Mutational analysis of a minibinder against a Catenovulum Hpt domain

A methionine set among leucines marked the site examined on the target, an Hpt domain-containing protein from an unclassified Catenovulum. Asparagines and charged side chains bordered this nonpolar patch. All structures and binding outcomes described here were computational predictions, and none was measured.

Target sequence: MVIDKTQALERLAGNEALLDMLINKFITDNQTSSDTITQTIHQGDLESASHLVHSIKGAAGNLSMNDLFVSAKALETSLRQDEAVNPNLLDTFNQDLNAVLALNRK

Starting 65-residue minibinder: PFFDEEFKKILRKLLKKFNKLIEKGKSPEELEEVIFALIELRKQVPDDEREFLKDIIDIIKELAQ

This is the structural model for those sequences.
């Protein structure tokens, strides 16, 4: 699920305006994150890429962006193992991030 | 895990109080009390929740205008 708004609202005492503004802040902060992370991985800087993915994983967990949380966790784990990055994990992460970014296309 | 549940309960309680203050018309003193309690909670949580609470505090200040 791109975002479980029921779960996210429960954490925020039903404050829909607060949730909407938190989602918008995430979208604004991460407009270029897919490109930045992909370029960083291709340049071989897996430590920097892992820090960027970790930040997105934390925010996704707090906002119940459950698909993105799972794919960010898997990608972060792969980046920390000091081996060739599985391109499928990067592709899945980028798809899930883009799905969240599309929430604000009105 | 047990501390995580306590954090969620405290946050929900504070935000319920904030919601009621917005509904009834704002008292600057009561709003500052909720904001102060959120700031104190932020000092007691791990990094991910600390950044989340920072964003919450910034936004509720904007909503209270």
């Amino acid at each position: 699920m791109v975002i479980d708004k029921t779960q996210a609202l429960e954490r925020l005492a039903g404050n829909e305006a607060l949730l909407d503004m938190l989602i918008n802040k995430f979208i604004t902060d991460n407009q270029t994150s897919s490109d930045t992370i992909t370029q960083t991985i291709h340049q071989g800087d897996l430590e920097s890429a892992s820090h960027l993915v970790h930040s997105i994983k934390g925010a996704a967990g707090n906002l119940s962006m459950n698909d993105l949380f799972v794919s960010a966790k898997a990608l972060e784990t792969s980046l920390r193992q000091d081996e060739a990055v599985n391109p499928n994990l990067l592709d899945t992460f980028n798809q899930d991030l883009n799905a969240v970014l599309a929430l604000n296309r009105k | 895990p047990f501390f995580d549940e306590e954090f969620k309960k405290i946050l929900r309680k504070l935000l319920k109080k904030f919601n009621k203050l917005i509904e009834k018309g704002k008292s600057p003193e009561e709003l500052e009390e909720v904001i102060f309690a959120l700031i104190e909670l932020r000092k007691q949580v791990p990094d991910d929740e600390r950044e989340f609470l920072k964003d919450i505090i910034d936004i509720i200040k904007e909503l209270a205008q």

Target residues are labelled as such, and all others belong to the binder. Initially, F52, I56, I59, I60 and L63 of binder helix 3 covered the patch around target L18, M21 and L22, while helix 1 lay along target E10 to L18. Each mutant was made from, and compared with, the best design so far, termed the template.

(1) E49N/D55E was predicted to weaken binding. In helix 3, E55 still lay against target K25 but lost the salt bridge and approached target D29, suggesting that the longer side chain misplaced its negative charge. Position 49 still only grazed target N62. I60 and L63 lost contact with target L18, and L63 also with target A17.

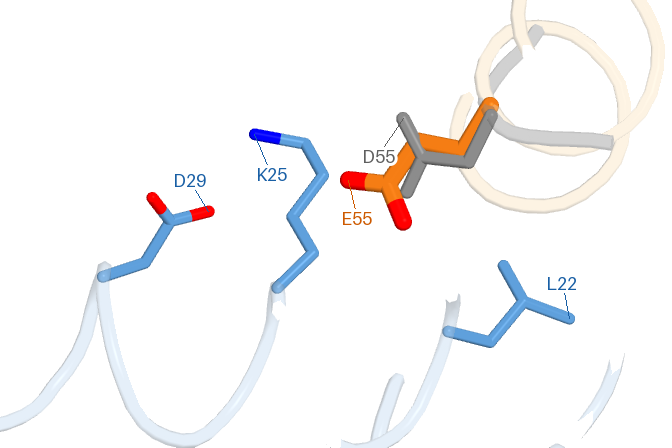
D55E is shown near target L22, K25 and D29, with the old side chain gray, the new one orange and target residues blue. Only one of the repeated predictions is pictured each time, with dashes for its possible hydrogen bonds; the description keeps to bonds found in a majority of the models.

(2) D48H/E62L left predicted binding about the same, and the template was kept. In helix 3, H48 gave up a backbone hydrogen bond to target N62, and L62 barely reached target M21, against which the glutamate had rested. Neither original contact appeared essential.

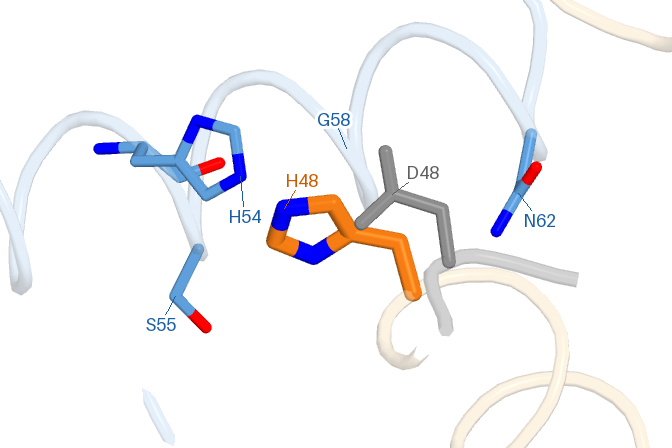
D48H is shown with target H54, S55, G58 and N62.

(3) K8N/F18L greatly underperformed in silico. In helix 1, N8 replaced a like-charge approach to target R11 with a hydrogen bond, while position 18 stayed at the fringe of target N15. These local changes did not explain the drop, although I60 and L63 again lost their packing against target L18.

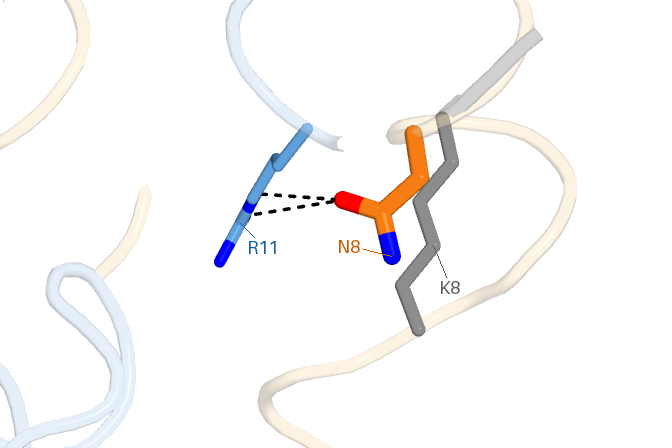
K8N is shown beside target R11.

(4) For E49K/L63Y, predicted affinity was lower. K49 gained a hydrogen bond to target N62, but Y63, near the end of helix 3, found no stable contact where leucine had covered target A17, L18 and M21. I60 also left target L18. The larger, more polar tyrosine probably fitted this nonpolar surface poorly.

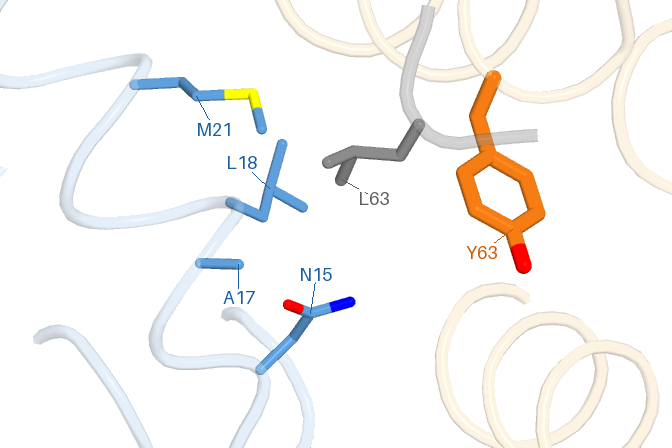
L63Y is shown with target N15, A17, L18 and M21.

(5) With L15M/N19A, the modelled interaction became much weaker. In helix 1, A19 could not reproduce the asparagine's hydrogen bonds to target N15 and the backbone of target A13. M15 kept target L12 and gained a backbone hydrogen bond to target N15, but lost target L18, as did I60. Either the polar or the nonpolar losses could have been responsible.

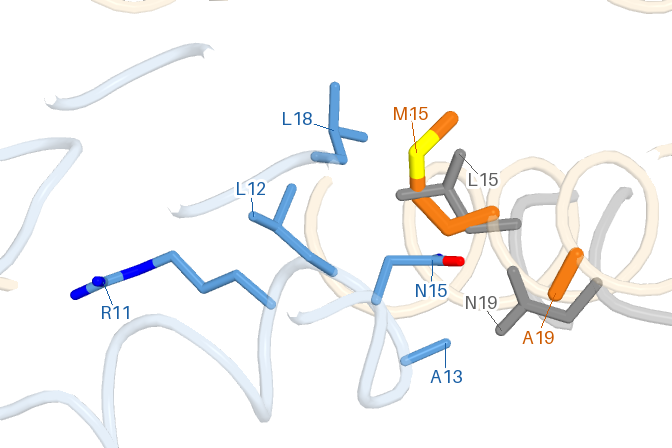
L15M/N19A is shown with target R11, L12, A13, N15 and L18.

(6) D48M/I59L performed much like the template in silico and was not retained. M48 kept the backbone hydrogen bond to target N62 and spread over target H54, K57 and G58, while D47 gained a hydrogen bond to target H54. Like isoleucine, L59 touched target L18, M21 and L22. The added contacts brought no evident benefit.

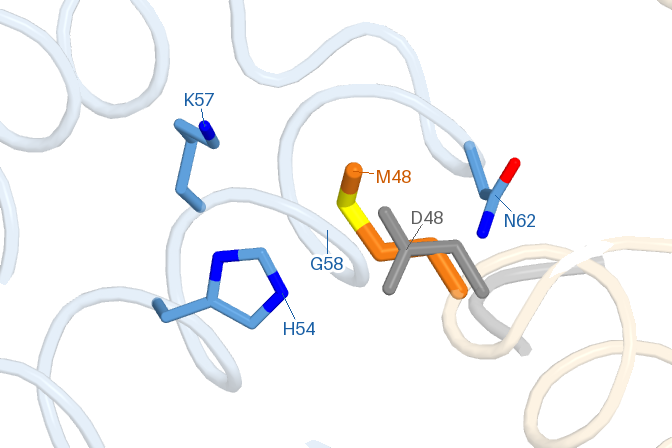
D48M is shown with target H54, K57, G58 and N62.

(7) K8F/E49H was predicted to strengthen binding and became the template. F8 rested against target R11 and N62, replacing a positive charge near the arginine with an aromatic ring. H49 formed a hydrogen bond to target N62, which glutamate had scarcely reached. R12 shifted from target R11 to target A13, where K16 joined it. The contributions of the two mutations could not be separated.

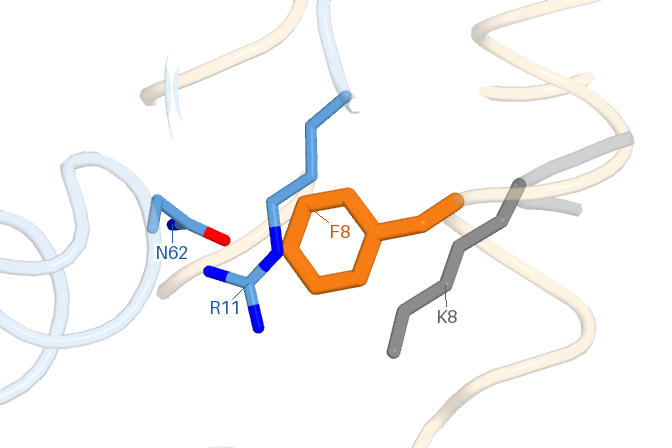
K8F is shown with target R11 and N62.

(8) F8S/D55Y sharply reduced predicted binding. The small S8 lost the ring's contacts with target R11 and N62. Y55 lay against target L22 and K25 and hydrogen-bonded to target D29, but could not form the salt bridge. I60 and L63 also withdrew from target L18. The new contacts apparently did not offset these losses.

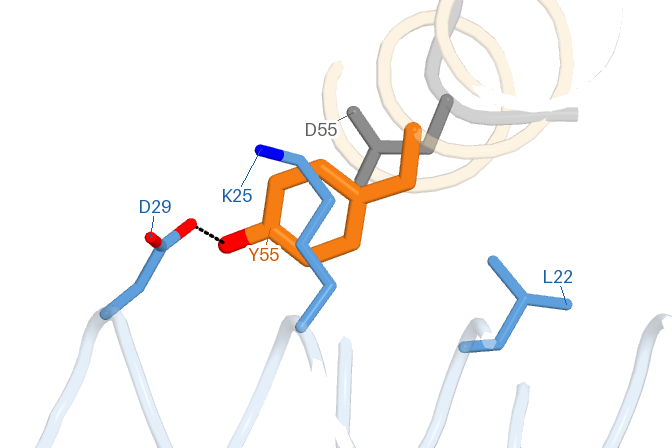
D55Y is shown with target L22, K25 and D29.

(9) For R12E/L15W, predicted affinity was far lower. In the template, R12 had touched target A13, and L15 had fitted against target L12 and L18. The mutant could not be placed reliably on the target, so its contacts were unknown. Crowding by tryptophan and charge reversal near target E10 were both possible causes.

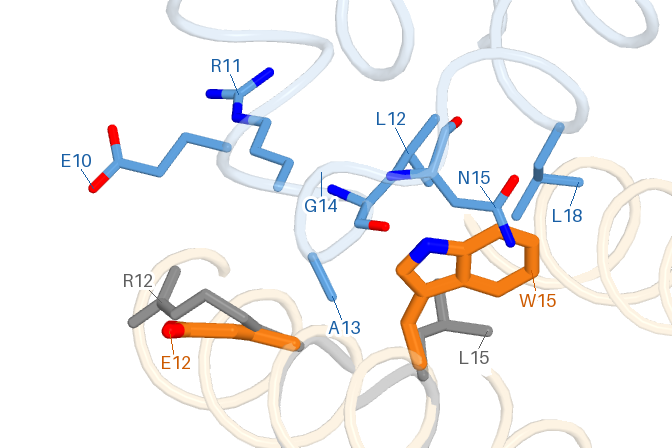
R12E/L15W is superimposed on the template's pose, near target E10, R11, L12, A13 and L18.

(10) With F2V/K16S, predicted binding was essentially unchanged, and the template stood. Position 2, at the start of helix 1, made no lasting target contact with either side chain. S16 only brushed target A13, suggesting that the lysine's packing there had contributed little.

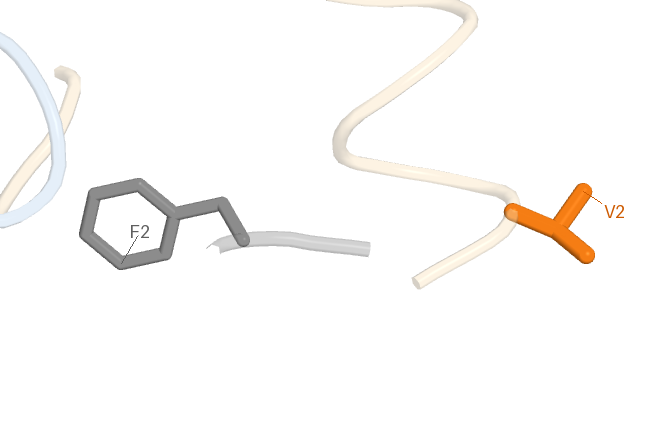
F2V is shown with the template superimposed on the new pose and no target residue near enough to draw.

(11) N19Q/D48G underperformed in silico. Q19 retained an amide but lost the hydrogen bonds to target A13 and N15, perhaps because it was too long. G48 preserved the backbone hydrogen bond to target N62 but no longer touched target G58. F8 also lost target N62, and I60 and L63 lost target L18. Together with mutant 5, this suggested a role for N19 without isolating it.

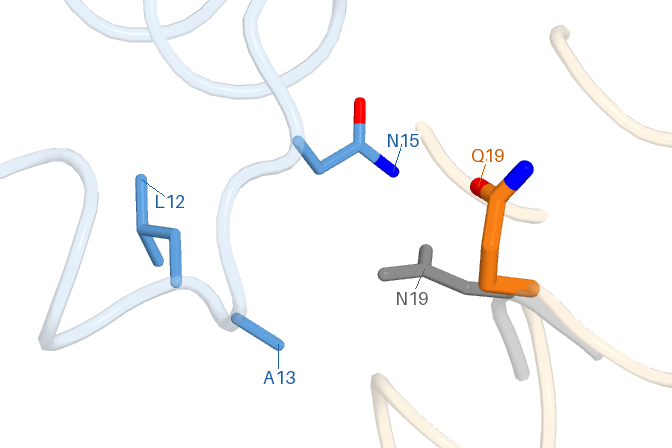
N19Q is shown with target L12, A13 and N15.

(12) F2L/F7Y made little difference to the modelled interaction and was not carried forward. In helix 1, Y7 packed against and hydrogen-bonded to target N62, which phenylalanine had only skimmed, while L2 stayed off the interface. E51 gained a hydrogen bond to target S55, but K16, D48 and I60 lost contacts, possibly cancelling the gains.

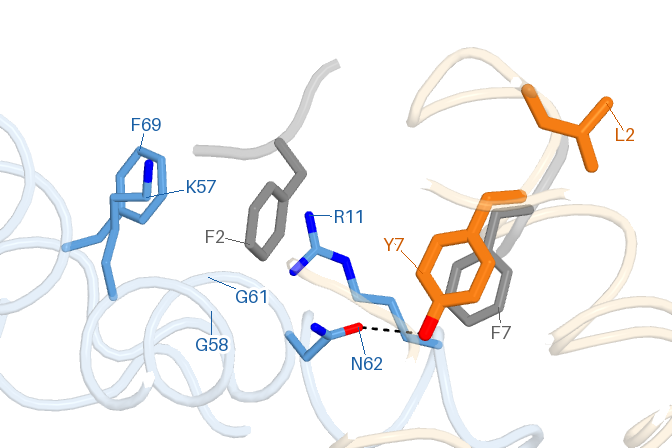
F2L/F7Y is shown with target residues including R11, G58, G61 and N62.

(13) For F2W/F8R, predicted affinity was about level with the template, which was kept. W2 did not engage the target. R8 packed against target R11 despite their like charges and hydrogen-bonded to target N62. Position 8 thus seemed to need neither a ring nor a neutral side chain, and packing against the arginine may have mattered more.

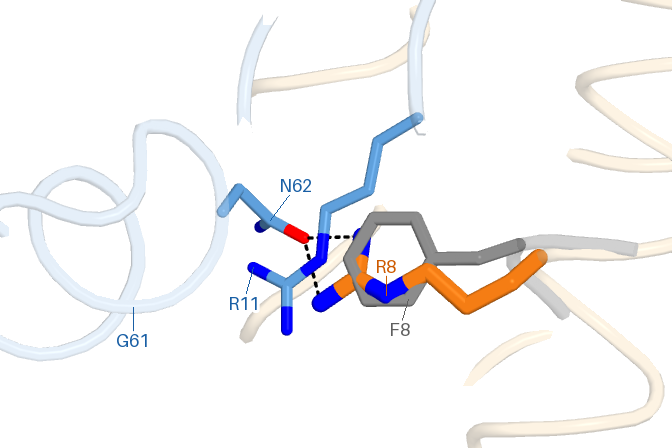
F8R is shown with target R11, G61 and N62.

(14) F2W/K16Y had no clear effect on predicted binding and was not adopted. W2 again lay away from the interface, and Y16 loosened the lysine's contact with target A13. Position 16 had therefore tolerated both a small and a large replacement.

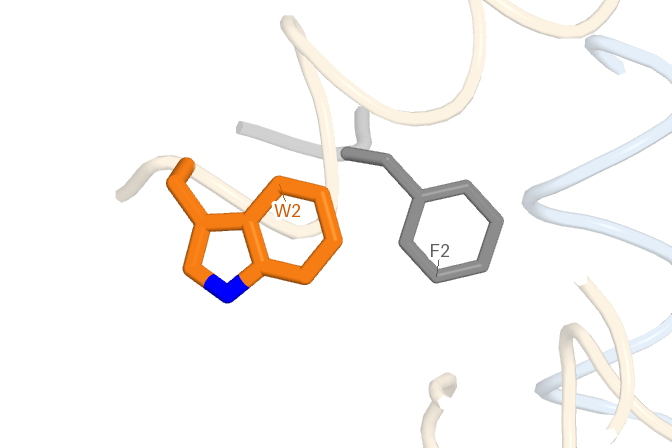
F2W is shown with the template overlaid on the new pose and no target residue within drawing range.

(15) F2L/L15V roughly matched the template in silico and did not replace it. L2 remained unengaged. V15 preserved packing against target L12 and L18 and added target A13. E62 gained contact with target M21, while K16 and I60 lost theirs. A smaller branched side chain seemed sufficient at position 15.

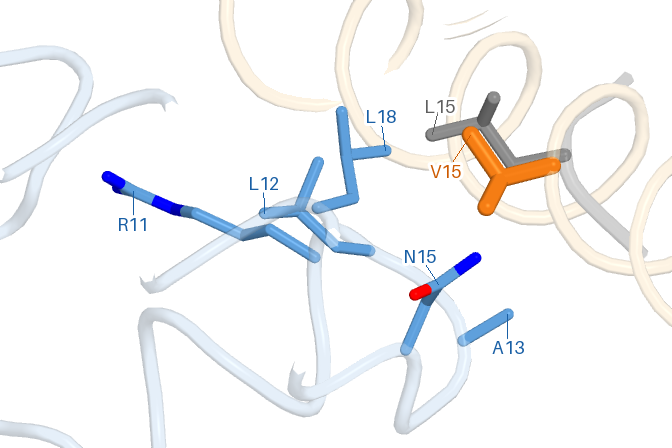
L15V is shown with target R11, L12, A13, N15 and L18.

(16) F8Y/D55F was predicted to weaken binding. Y8 stayed against target R11 and hydrogen-bonded to it and to target N62. F55 touched target K25 without a salt bridge, R12 and K16 left target A13, and I60 left target L18. Every D55 replacement had removed the salt bridge and underperformed, implicating that charge pair, although each came with a second mutation.

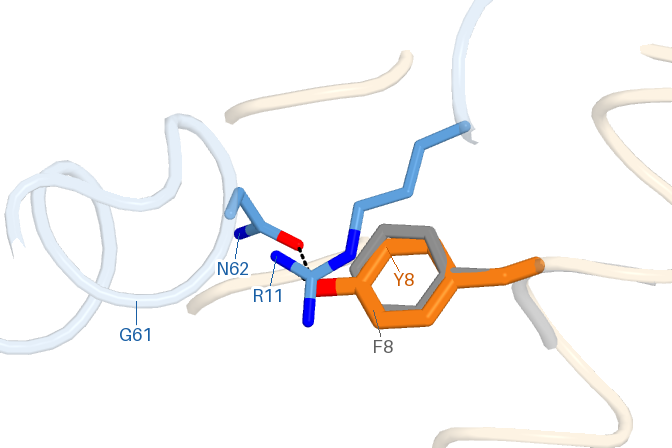
F8Y is shown with target R11, G61 and N62.

(17) R12Y/F52H left predicted affinity about the same, and the template was retained. Y12 rested on target A13 as arginine had. In helix 3, H52 kept the phenylalanine's contacts with target N62 and L63 but lost target L22, possibly tolerable because I56 and I59 still covered that leucine.

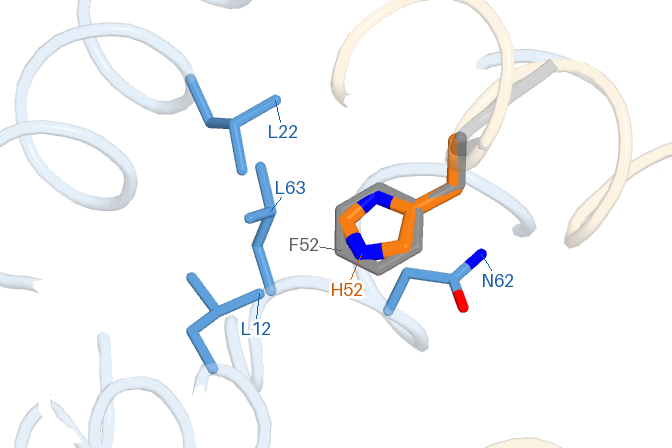
F52H is shown with target L12, L22, N62 and L63.

(18) P1S/I59A improved predicted binding and became the template. Neither residue at the N-terminal position 1 engaged the target. A59 touched only target M21, relinquishing target L18 and L22, while E62 gained packing against the same methionine. The smaller side chain may have let helix 3 settle more favorably, but the contacts did not establish this, and an effect of P1S was not excluded.

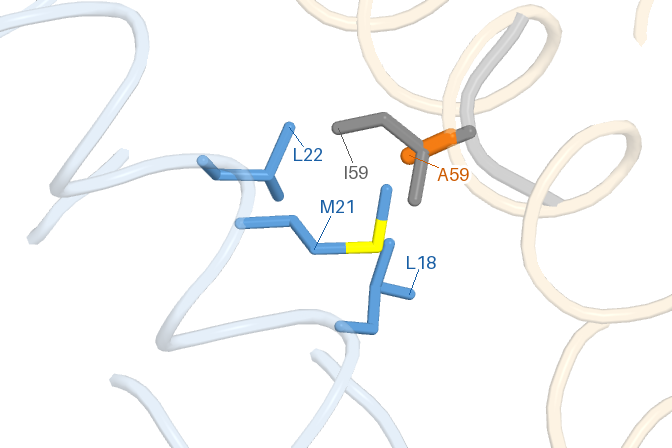
I59A is shown with target L18, M21 and L22.

(19) With R12K/K26G, the modelled interaction was about as strong as before, and neither mutation was kept. K12 maintained contact with target A13 and added a salt bridge to target E10, without evident benefit. Loop position 26 stayed clear of the target in both designs.

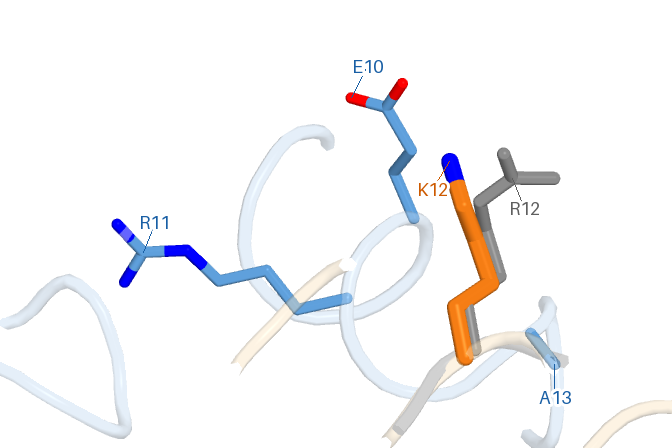
R12K is shown with target E10, R11 and A13.

The best design was mutant 18, which carried P1S/K8F/E49H/I59A. It outperformed the starting design in silico, and its interface was predicted with confidence.

Final sequence: SFFDEEFFKILRKLLKKFNKLIEKGKSPEELEEVIFALIELRKQVPDDHREFLKDIIDAIKELAQ

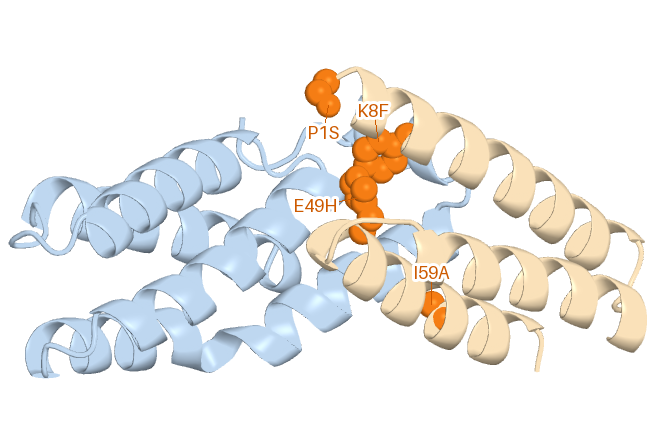
The final complex is shown with the target pale blue, the binder pale orange and side chains that differ from the start as orange spheres.

Overall, the predictions favored compact nonpolar side chains over the target's leucine-rich patch: leucine or valine at 15 against target L12 and L18, alanine at 59 against target M21, and leucine at 63 against target A17, L18 and M21. I56 and I60, which were never varied, covered target L22 and L18, respectively. Phenylalanine or histidine served at 52 against target N62 and L63.

Around this patch, the predictions favored N19 for hydrogen bonds to target A13 and N15, and D55 for the salt bridge to target K25. They also favored phenylalanine or arginine at 8 against target R11, accompanied by H49 bonding to target N62. Positions 2 and 16 were permissive, and extra hydrogen bonds or salt bridges did not reliably raise predicted affinity. The changes to avoid, all inferred from paired mutations, were replacement of N19 or D55, short polar residues at 8, methionine or tryptophan at 15, tyrosine at 63 and possibly glutamate at 12.